Designing a minibinder for ZapA

The target is the bacterial cell division protein ZapA: MAKEVNIKIYGQEYRLRTDAQPKVIEECANYLSETMKQVAGSDTSSTPQLRLVIFAAMNIAAQLFECKKKKDEVINQVEAKTIAITEFIEDKISDIESSQN

The starting binder, a minibinder of 94 residues: SSSVSYVVEPDEDDPDSFFVEVEIDGKTFELDVDSEDESERELEAQMLGFFMELVAALGREREKLDDGDPDAELIQALHDLLAAIAENAEDALS

Structure prediction before any mutation:
């Protein structure tokens, strides 16, 4: 059941409705705040905050999709190896059957 | 499958200017960042448009996952968080 949560990101307060656990929301907000600090570096006052939060969010989303892409690649590689092994076994069985006939 | 990538190229002639190219699920977006005031508001509007496409991509990834998937809650949380940021930014630009 969705609930309203107030969170603070890099000094700015946001209100959102979410079904996610508050712990997960807080972890995401903290990670976003840390990413904003890294992007801003030592210049905390000259970069517009909207630009900063969007760029930080882009970094986080890119990391997430890259992680998911790598996970999918491993699954596909396992599938491909399984198919290759199956075909190899079928070929060996066919070779044996042909030589016995 | 879903993908996000980006490239940032600084302008050698103007260190406050840079070019950003982003791909989200096969769609390509380009931003040309410069330092003029009108360019700043146009840039922020373009960045918001690109940001909303990113939020939509997260929503599509969430829809692909069963509720029991270990990634489902993380992606939902990130989507909801970024959607709230986008809504707040949209109000600020209007």
């Amino acid at each position: 059941m969705a609930k309203e949560v107030n969170i603070k990101i890099y000094g700015q307060e946001y209100r959102l409705r979410t079904d996610a656990q508050p712990k997960v929301i807080e972890e995401c907000a903290n990670y976003l705040s840390e990413t904003m600090k890294q992007v801003a570096g030592s210049d905390t006052s000259s970069t517009p905050q909207l630009r900063l939060v969007i760029f930080a969010a882009m970094n986080i989303a890119a990391q997430l999709f890259e992680c998911k892409k790598k996970k999918d690649e491993v699954i596909n590689q396992v599938e491909a190896k399984t198919i290759a092994i199956t075909e190899f076994i079928e070929d060996k069985i066919s070779d044996i059957e042909s030589s016995q006939n | 499958s879903s993908s996000v990538s980006y490239v940032v190229e600084p302008d050698e002639d103007d260190p406050d200017s840079f070019f950003v190219e982003v791909e989200i699920d096969g769609k390509t977006f380009e931003l040309d960042v410069d330092s003029e005031d009108e360019s700043e508001r146009e840039l922020e509007a373009q960045m918001l448009g690109f940001f909303m496409e990113l939020v939509a991509a997260l929503g599509r990834e969430r829809e692909k996952l069963d509720d029991g998937d270990p990634d489902a809650e993380l992606i939902q949380a990130l989507h909801d968080l970024l959607a709230a940021i986008a809504e707040n930014a949209e109000d600020a630009l209007s």

Every structure and binding outcome here is a computer prediction, not a measurement.

1. In the binder's second helix, D71 forms a salt bridge with target K71, while E73 lies against target A20, Q21 and V24 and hydrogen-bonds to the Q21 backbone. Do the swaps D71R and E73I strengthen, weaken or preserve predicted binding? They weaken it greatly, and the starting design remains the running best. No reliable complex emerges. Arginine may repel the target's lysine, and isoleucine's side chain cannot hydrogen-bond.

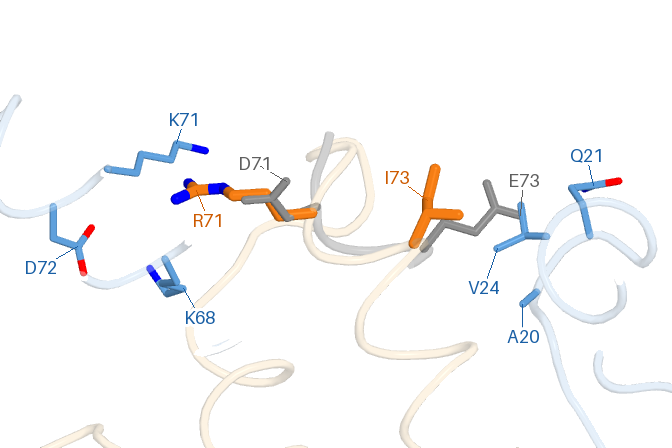
E73I and D71R laid onto the earlier pose near target Q21, V24 and K71, with old side chains gray, new ones orange and target residues blue. The close-ups each come from a single predicted structure, whose polar contacts are dashed; the discussion ignores those that don't recur across predictions.

2. The binder's loop residue S2 touches target F65, strand residue V8 touches target F55, first-helix M47 meets target R51 and I54, and D71 pairs with target K71. Do S2E, V8I, M47E and D71A make a weaker binder? No, a stronger one is predicted, and it becomes the running best. E2 and E47 form salt bridges with target K68 and R51, I8 also reaches target M58, and A71 rests against target K68. Complementary charges and fuller packing may outweigh the bridges lost at binder D71 and E40.

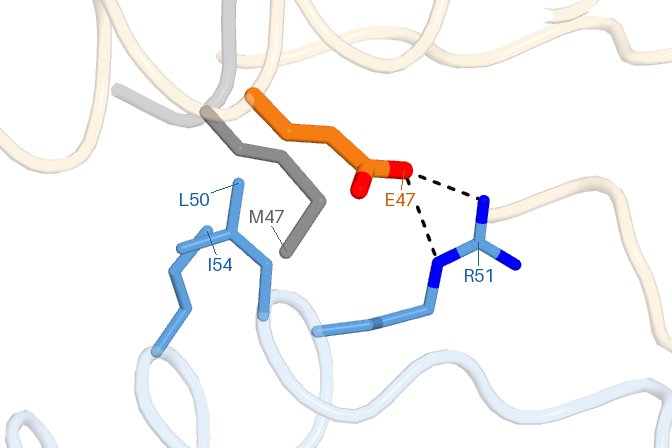
M47E beside target L50, R51 and I54, with the old binder laid onto the new pose.

3. Along the binder's second helix, E73 holds the target's Q21 backbone, L74 touches target L64, D80 hydrogen-bonds to target T18, and L82 covers target A57. How do E73D, L74F, D80E and L82A affect affinity? Predicted affinity falls sharply, so none is kept. The binder has no convincing placement. Resizing four interface side chains plausibly spoils the helix's fit.

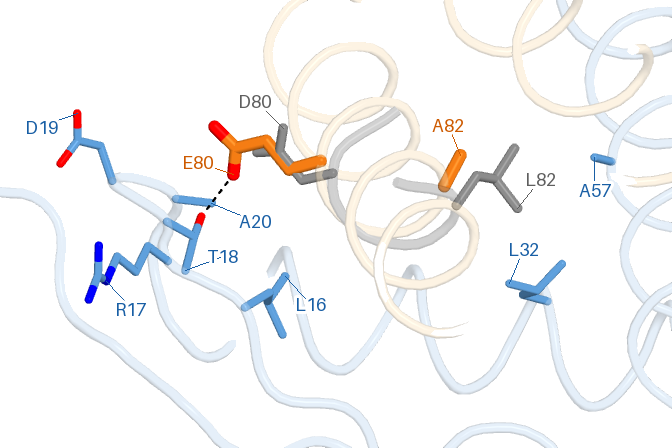
D80E and L82A with target T18, A57 and nearby residues.

4. Binder Y6, on the first strand, touches target M58 and A62 and hydrogen-bonds to target N59; A71 meets target K68, and E73 the target's Q21 backbone. Which way do Y6A, A71D and E73Q move binding? Neither way appreciably, by prediction, so the running best stands. The pose shifts. A6 retains only target A62, D71 restores the bridge to target K71, and Q73 keeps the backbone bond. Gains and losses may cancel.

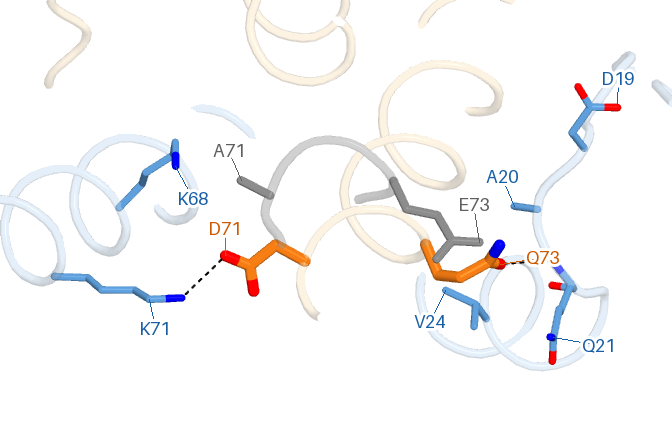
E73Q and A71D near target Q21, K68 and K71.

5. Binder E2 leans on target F65 and pairs with target K68. Does E2G alone strengthen, weaken or preserve binding? It weakens it greatly, by this estimate, and is dropped. Glycine only grazes target K68, and binder I8 loses target M58. In this design, the glutamate seems to help secure the end of the chain.

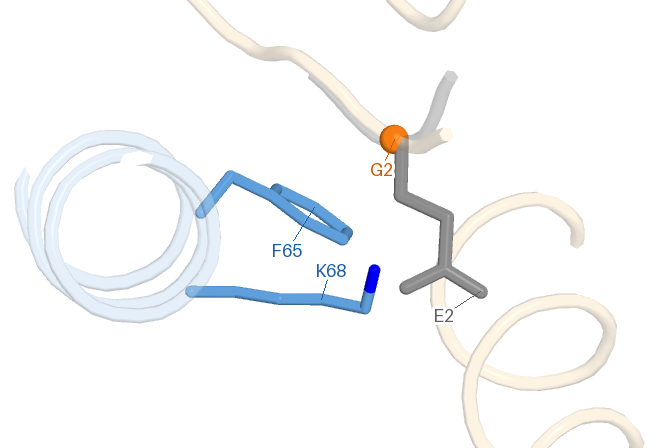
E2G beside target F65 and K68.

6. Binder loop residue P15 has no lasting target contact, first-helix F51 sits against target L50, V53 and I54, and E73 meets target A20, Q21 and V24. Do P15H, F51E and E73R weaken the binder? Yes, severely in the prediction, and all are discarded. No trustworthy complex forms. Burying glutamate against a hydrophobic patch is a likely cost, though it is not tested alone.

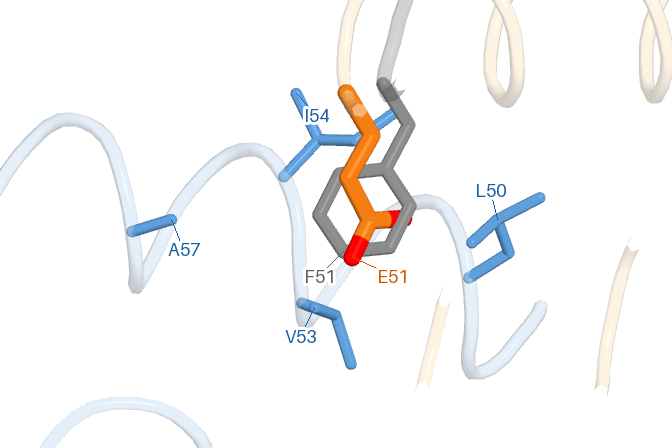
F51E with target L50, V53, I54 and A57.

7. Binder E2 pairs with target K68, second-strand V20 touches target M58, F51 covers the patch around target V53, and L74 meets target L64. What do E2L, V20A, F51Y and L74E do to affinity? Computed affinity drops steeply, leaving the running best unchanged. The binder's position is uncertain. Removing a charge pair, shrinking a valine and bringing polar groups to greasy surfaces could each contribute.

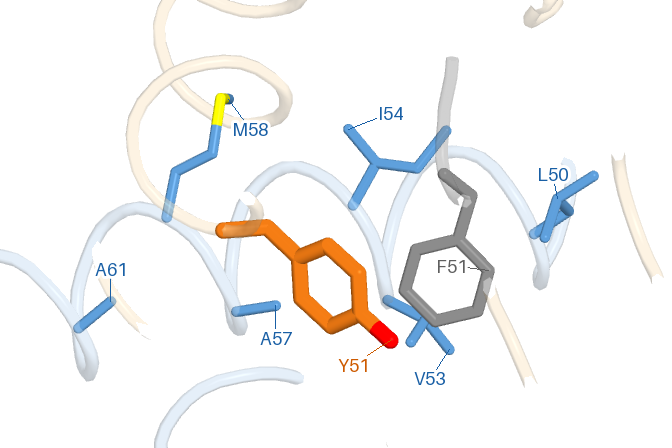
F51Y laid onto the earlier pose near target V53, I54 and A57.

8. Binder Y6 hydrogen-bonds to target N59, second-strand F18 touches target R51 and F55, first-helix E44 skims target L50, and second-helix L78 meets target I60 and A61. Which way does binding go with Y6D, F18Y, E44Y and L78V? Far downward in the prediction, so none carries forward. Y44 settles on target L50 and V78 moves to target L64, but D6 and Y18 make no lasting contact, and binder I8 loses target F55 and M58. The strands appear to lose their grip.

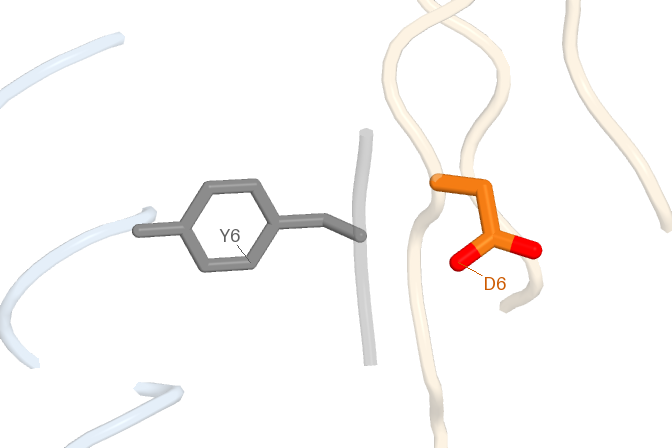
Y6D with the old binder laid onto the new pose, and no target residue near enough to be drawn.

9. Binder V20 touches target M58, E47 pairs with target R51, A71 meets target K68, and second-helix A77 nestles against target I25 and C28. Do V20G, E47R, A71R and A77R strengthen, weaken or preserve binding? They weaken it greatly, by this estimate, and are set aside. No dependable pose results. Arginines at 47 and 71 would face positive charges, and one at 77 probably lacks room.

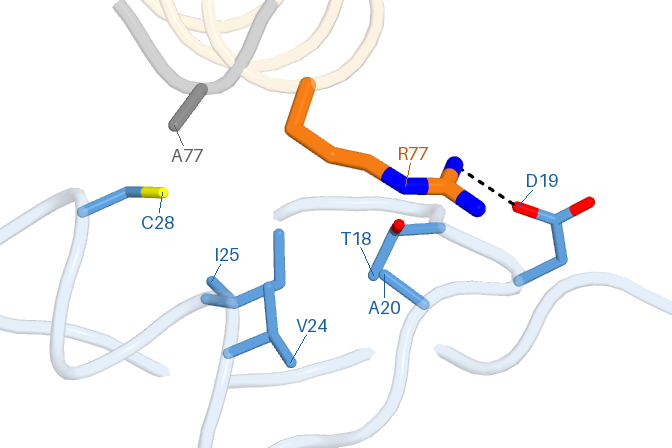
A77R near target V24, I25 and C28.

10. Binder F51 covers target L50, V53 and I54, while E73 bonds to the target's Q21 backbone. Is the binder weaker with F51M and E73R? Yes, it is predicted to be much weaker, and the running best stays. M51 keeps target V53 and I54 but loses L50, while R73 merely brushes target V24. Reduced hydrophobic coverage, the missing hydrogen bond or both may be responsible.

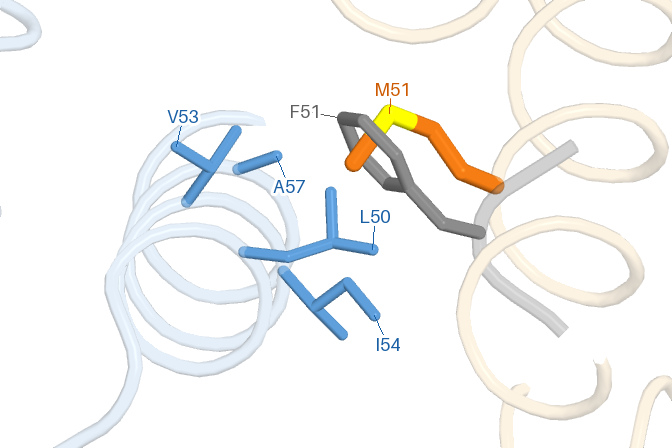
F51M with target L50, V53, I54 and A57.

11. Binder A71 rests on target K68, and N88, late in the second helix, on target Y14. How does affinity respond to A71Y and N88M? Expected affinity decreases greatly, so neither is retained. The complex cannot be placed with confidence. Tyrosine may be too bulky at 71, but the two effects cannot be separated.

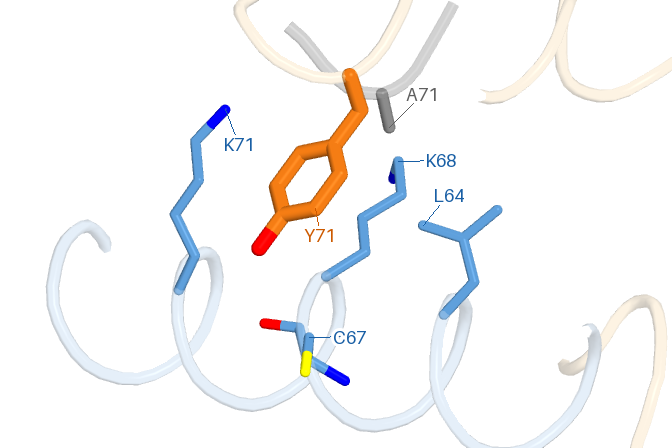
A71Y near target L64, C67, K68 and K71.

12. Binder F18 touches target R51 and F55, first-helix L43 has no regular target contact, and N88 touches target Y14. In which direction do F18Y, L43Q and N88Q take binding? Upward, by prediction, giving a new running best. Y18 and Q88 keep the same partners, and Q43 stays off the interface, so the contacts do not explain the gain. F18Y also appears in round 8, which suggests that its companions matter.

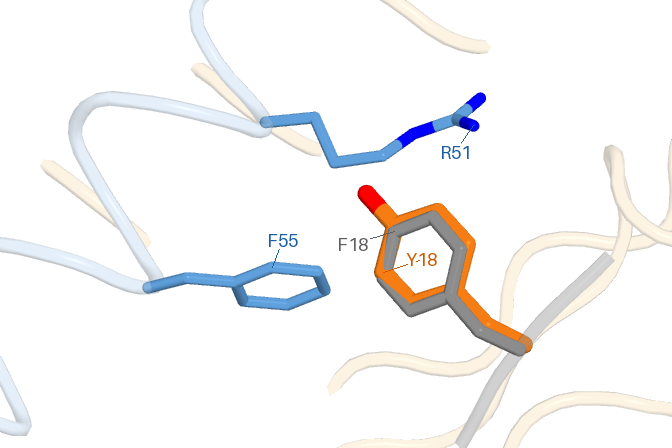
F18Y beside target R51 and F55.

13. Binder I8 touches target F55 and M58, first-helix E61 touches target F65, E73 bonds to the target's Q21 backbone, and second-helix I85 meets target I9, Y14 and V53. Do I8M, E61K, E73S and I85V strengthen, weaken or preserve binding? They weaken it, by this estimate, and are not kept. K61 retains target F65, but M8 loses target M58, V85 loses target I9, and S73 hardly reaches target V24. Several small losses probably add up.

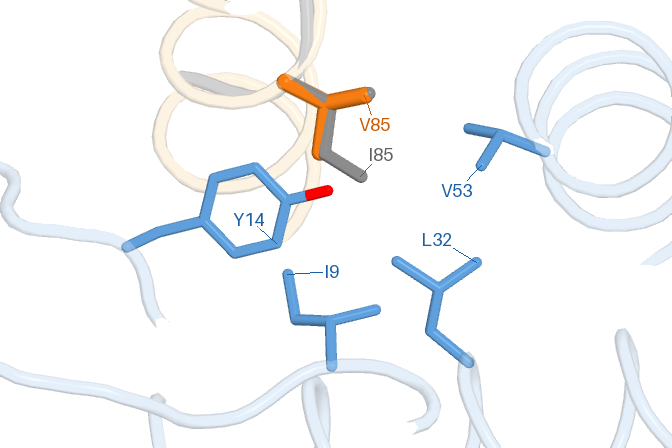
I85V with target I9, Y14, L32 and V53.

14. Binder E73 lies against target A20 and V24 and bonds to the Q21 backbone. Does E73W alone make a weaker binder? No, predicted binding is stronger, and this becomes the running best. Tryptophan lies across the target's loop at D19 and A20, while binder L58 and I75 pick up target F65 and L64. The broad ring seems to more than repay the lost hydrogen bond, and removing a negative charge near target D19 may help.

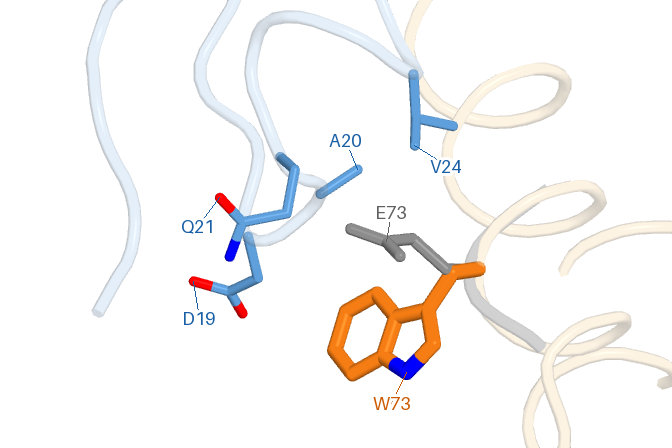
E73W with target D19, A20, Q21 and V24.

15. Binder Y18 touches target R51 and F55, A71 meets target K68, and I85 fits among target I9, Y14 and V53. What is the effect of Y18V, A71G and I85K on affinity? Modelled affinity falls a long way, and the running best holds. No credible pose is found. Lysine would bring charge into a hydrophobic pocket, valine removes an aromatic ring, and glycine may loosen the helix.

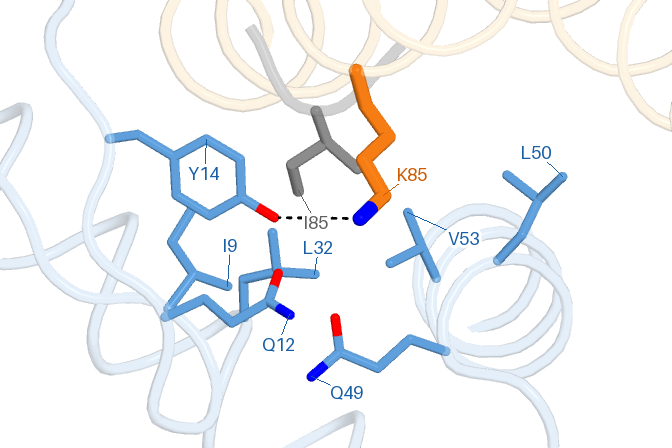
I85K near target I9, Y14 and V53.

16. Binder E2 now contacts only target K68, through a salt bridge, and first-strand P10 has no persistent target contact. Which way do E2G and P10I shift binding? Upward, in the prediction, and both are kept. G2 just grazes target F65 and I10 stays off the interface, but binder D16 gains a salt bridge with target R51. Replacing proline may let the neighbouring loop adjust. Since E2G alone is costly in round 5, its effect appears to depend on the surrounding sequence.

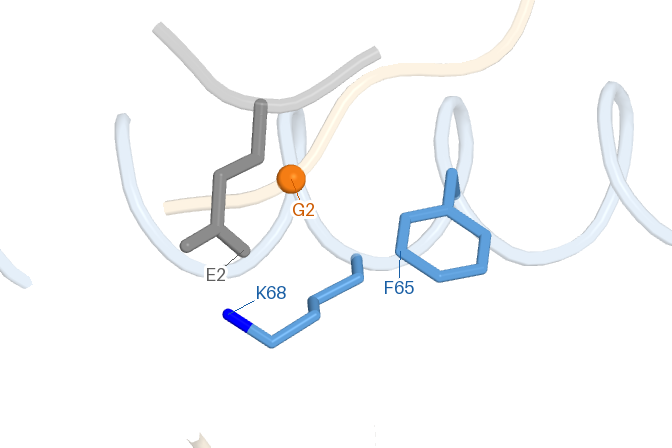
E2G beside target F65 and K68.

The best design overall comes from round 16 and carries S2G, V8I, P10I, F18Y, L43Q, M47E, D71A, E73W and N88Q. It is predicted to bind far better than the start, with a confidently modelled interface.

Its sequence is: SGSVSYVIEIDEDDPDSYFVEVEIDGKTFELDVDSEDESEREQEAQELGFFMELVAALGREREKLDDGDPAAWLIQALHDLLAAIAEQAEDALS

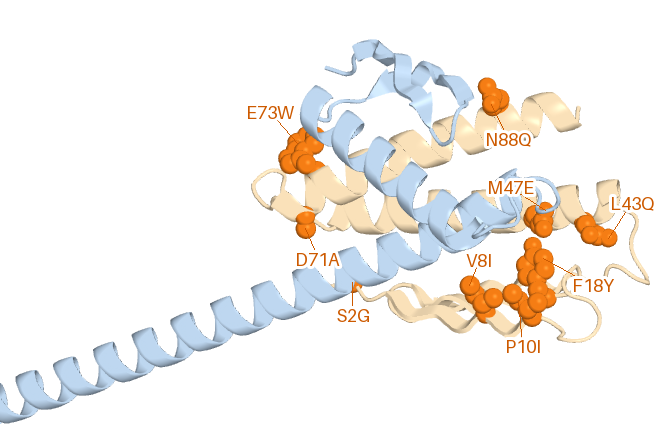
The final complex, with the target pale blue, the binder pale orange and side chains that differ from the start as orange spheres.

For ZapA, the predictions favor broad hydrophobic coverage with acidic residues at its edges. The binder's strands place Y6, I8, Y18 and V20 along target F55, M58 and N59. Its first helix sets F51 on target L50, V53 and I54. Its second helix offers a small A77 to target I25 and C28, leucines at 74, 78, 81 and 82 to the target's nonpolar surface, and I85 to target I9, Y14 and V53, while D80 hydrogen-bonds to target T18.

At the edges, the predictions favor binder E47 and D16 facing target R51, binder D69 facing target K68, and alanine or aspartate at 71. Tryptophan at 73, against target D19 and A20, is the only gain traced to a single swap.

They disfavor positive charges facing target R51, K68 or K71, charged or polar groups at binder positions 51, 74 and 85, bulk at 71 and 77, and smaller side chains at 20, 78, 82 and 85. These cautions come from swaps made in groups, so each remains an inference.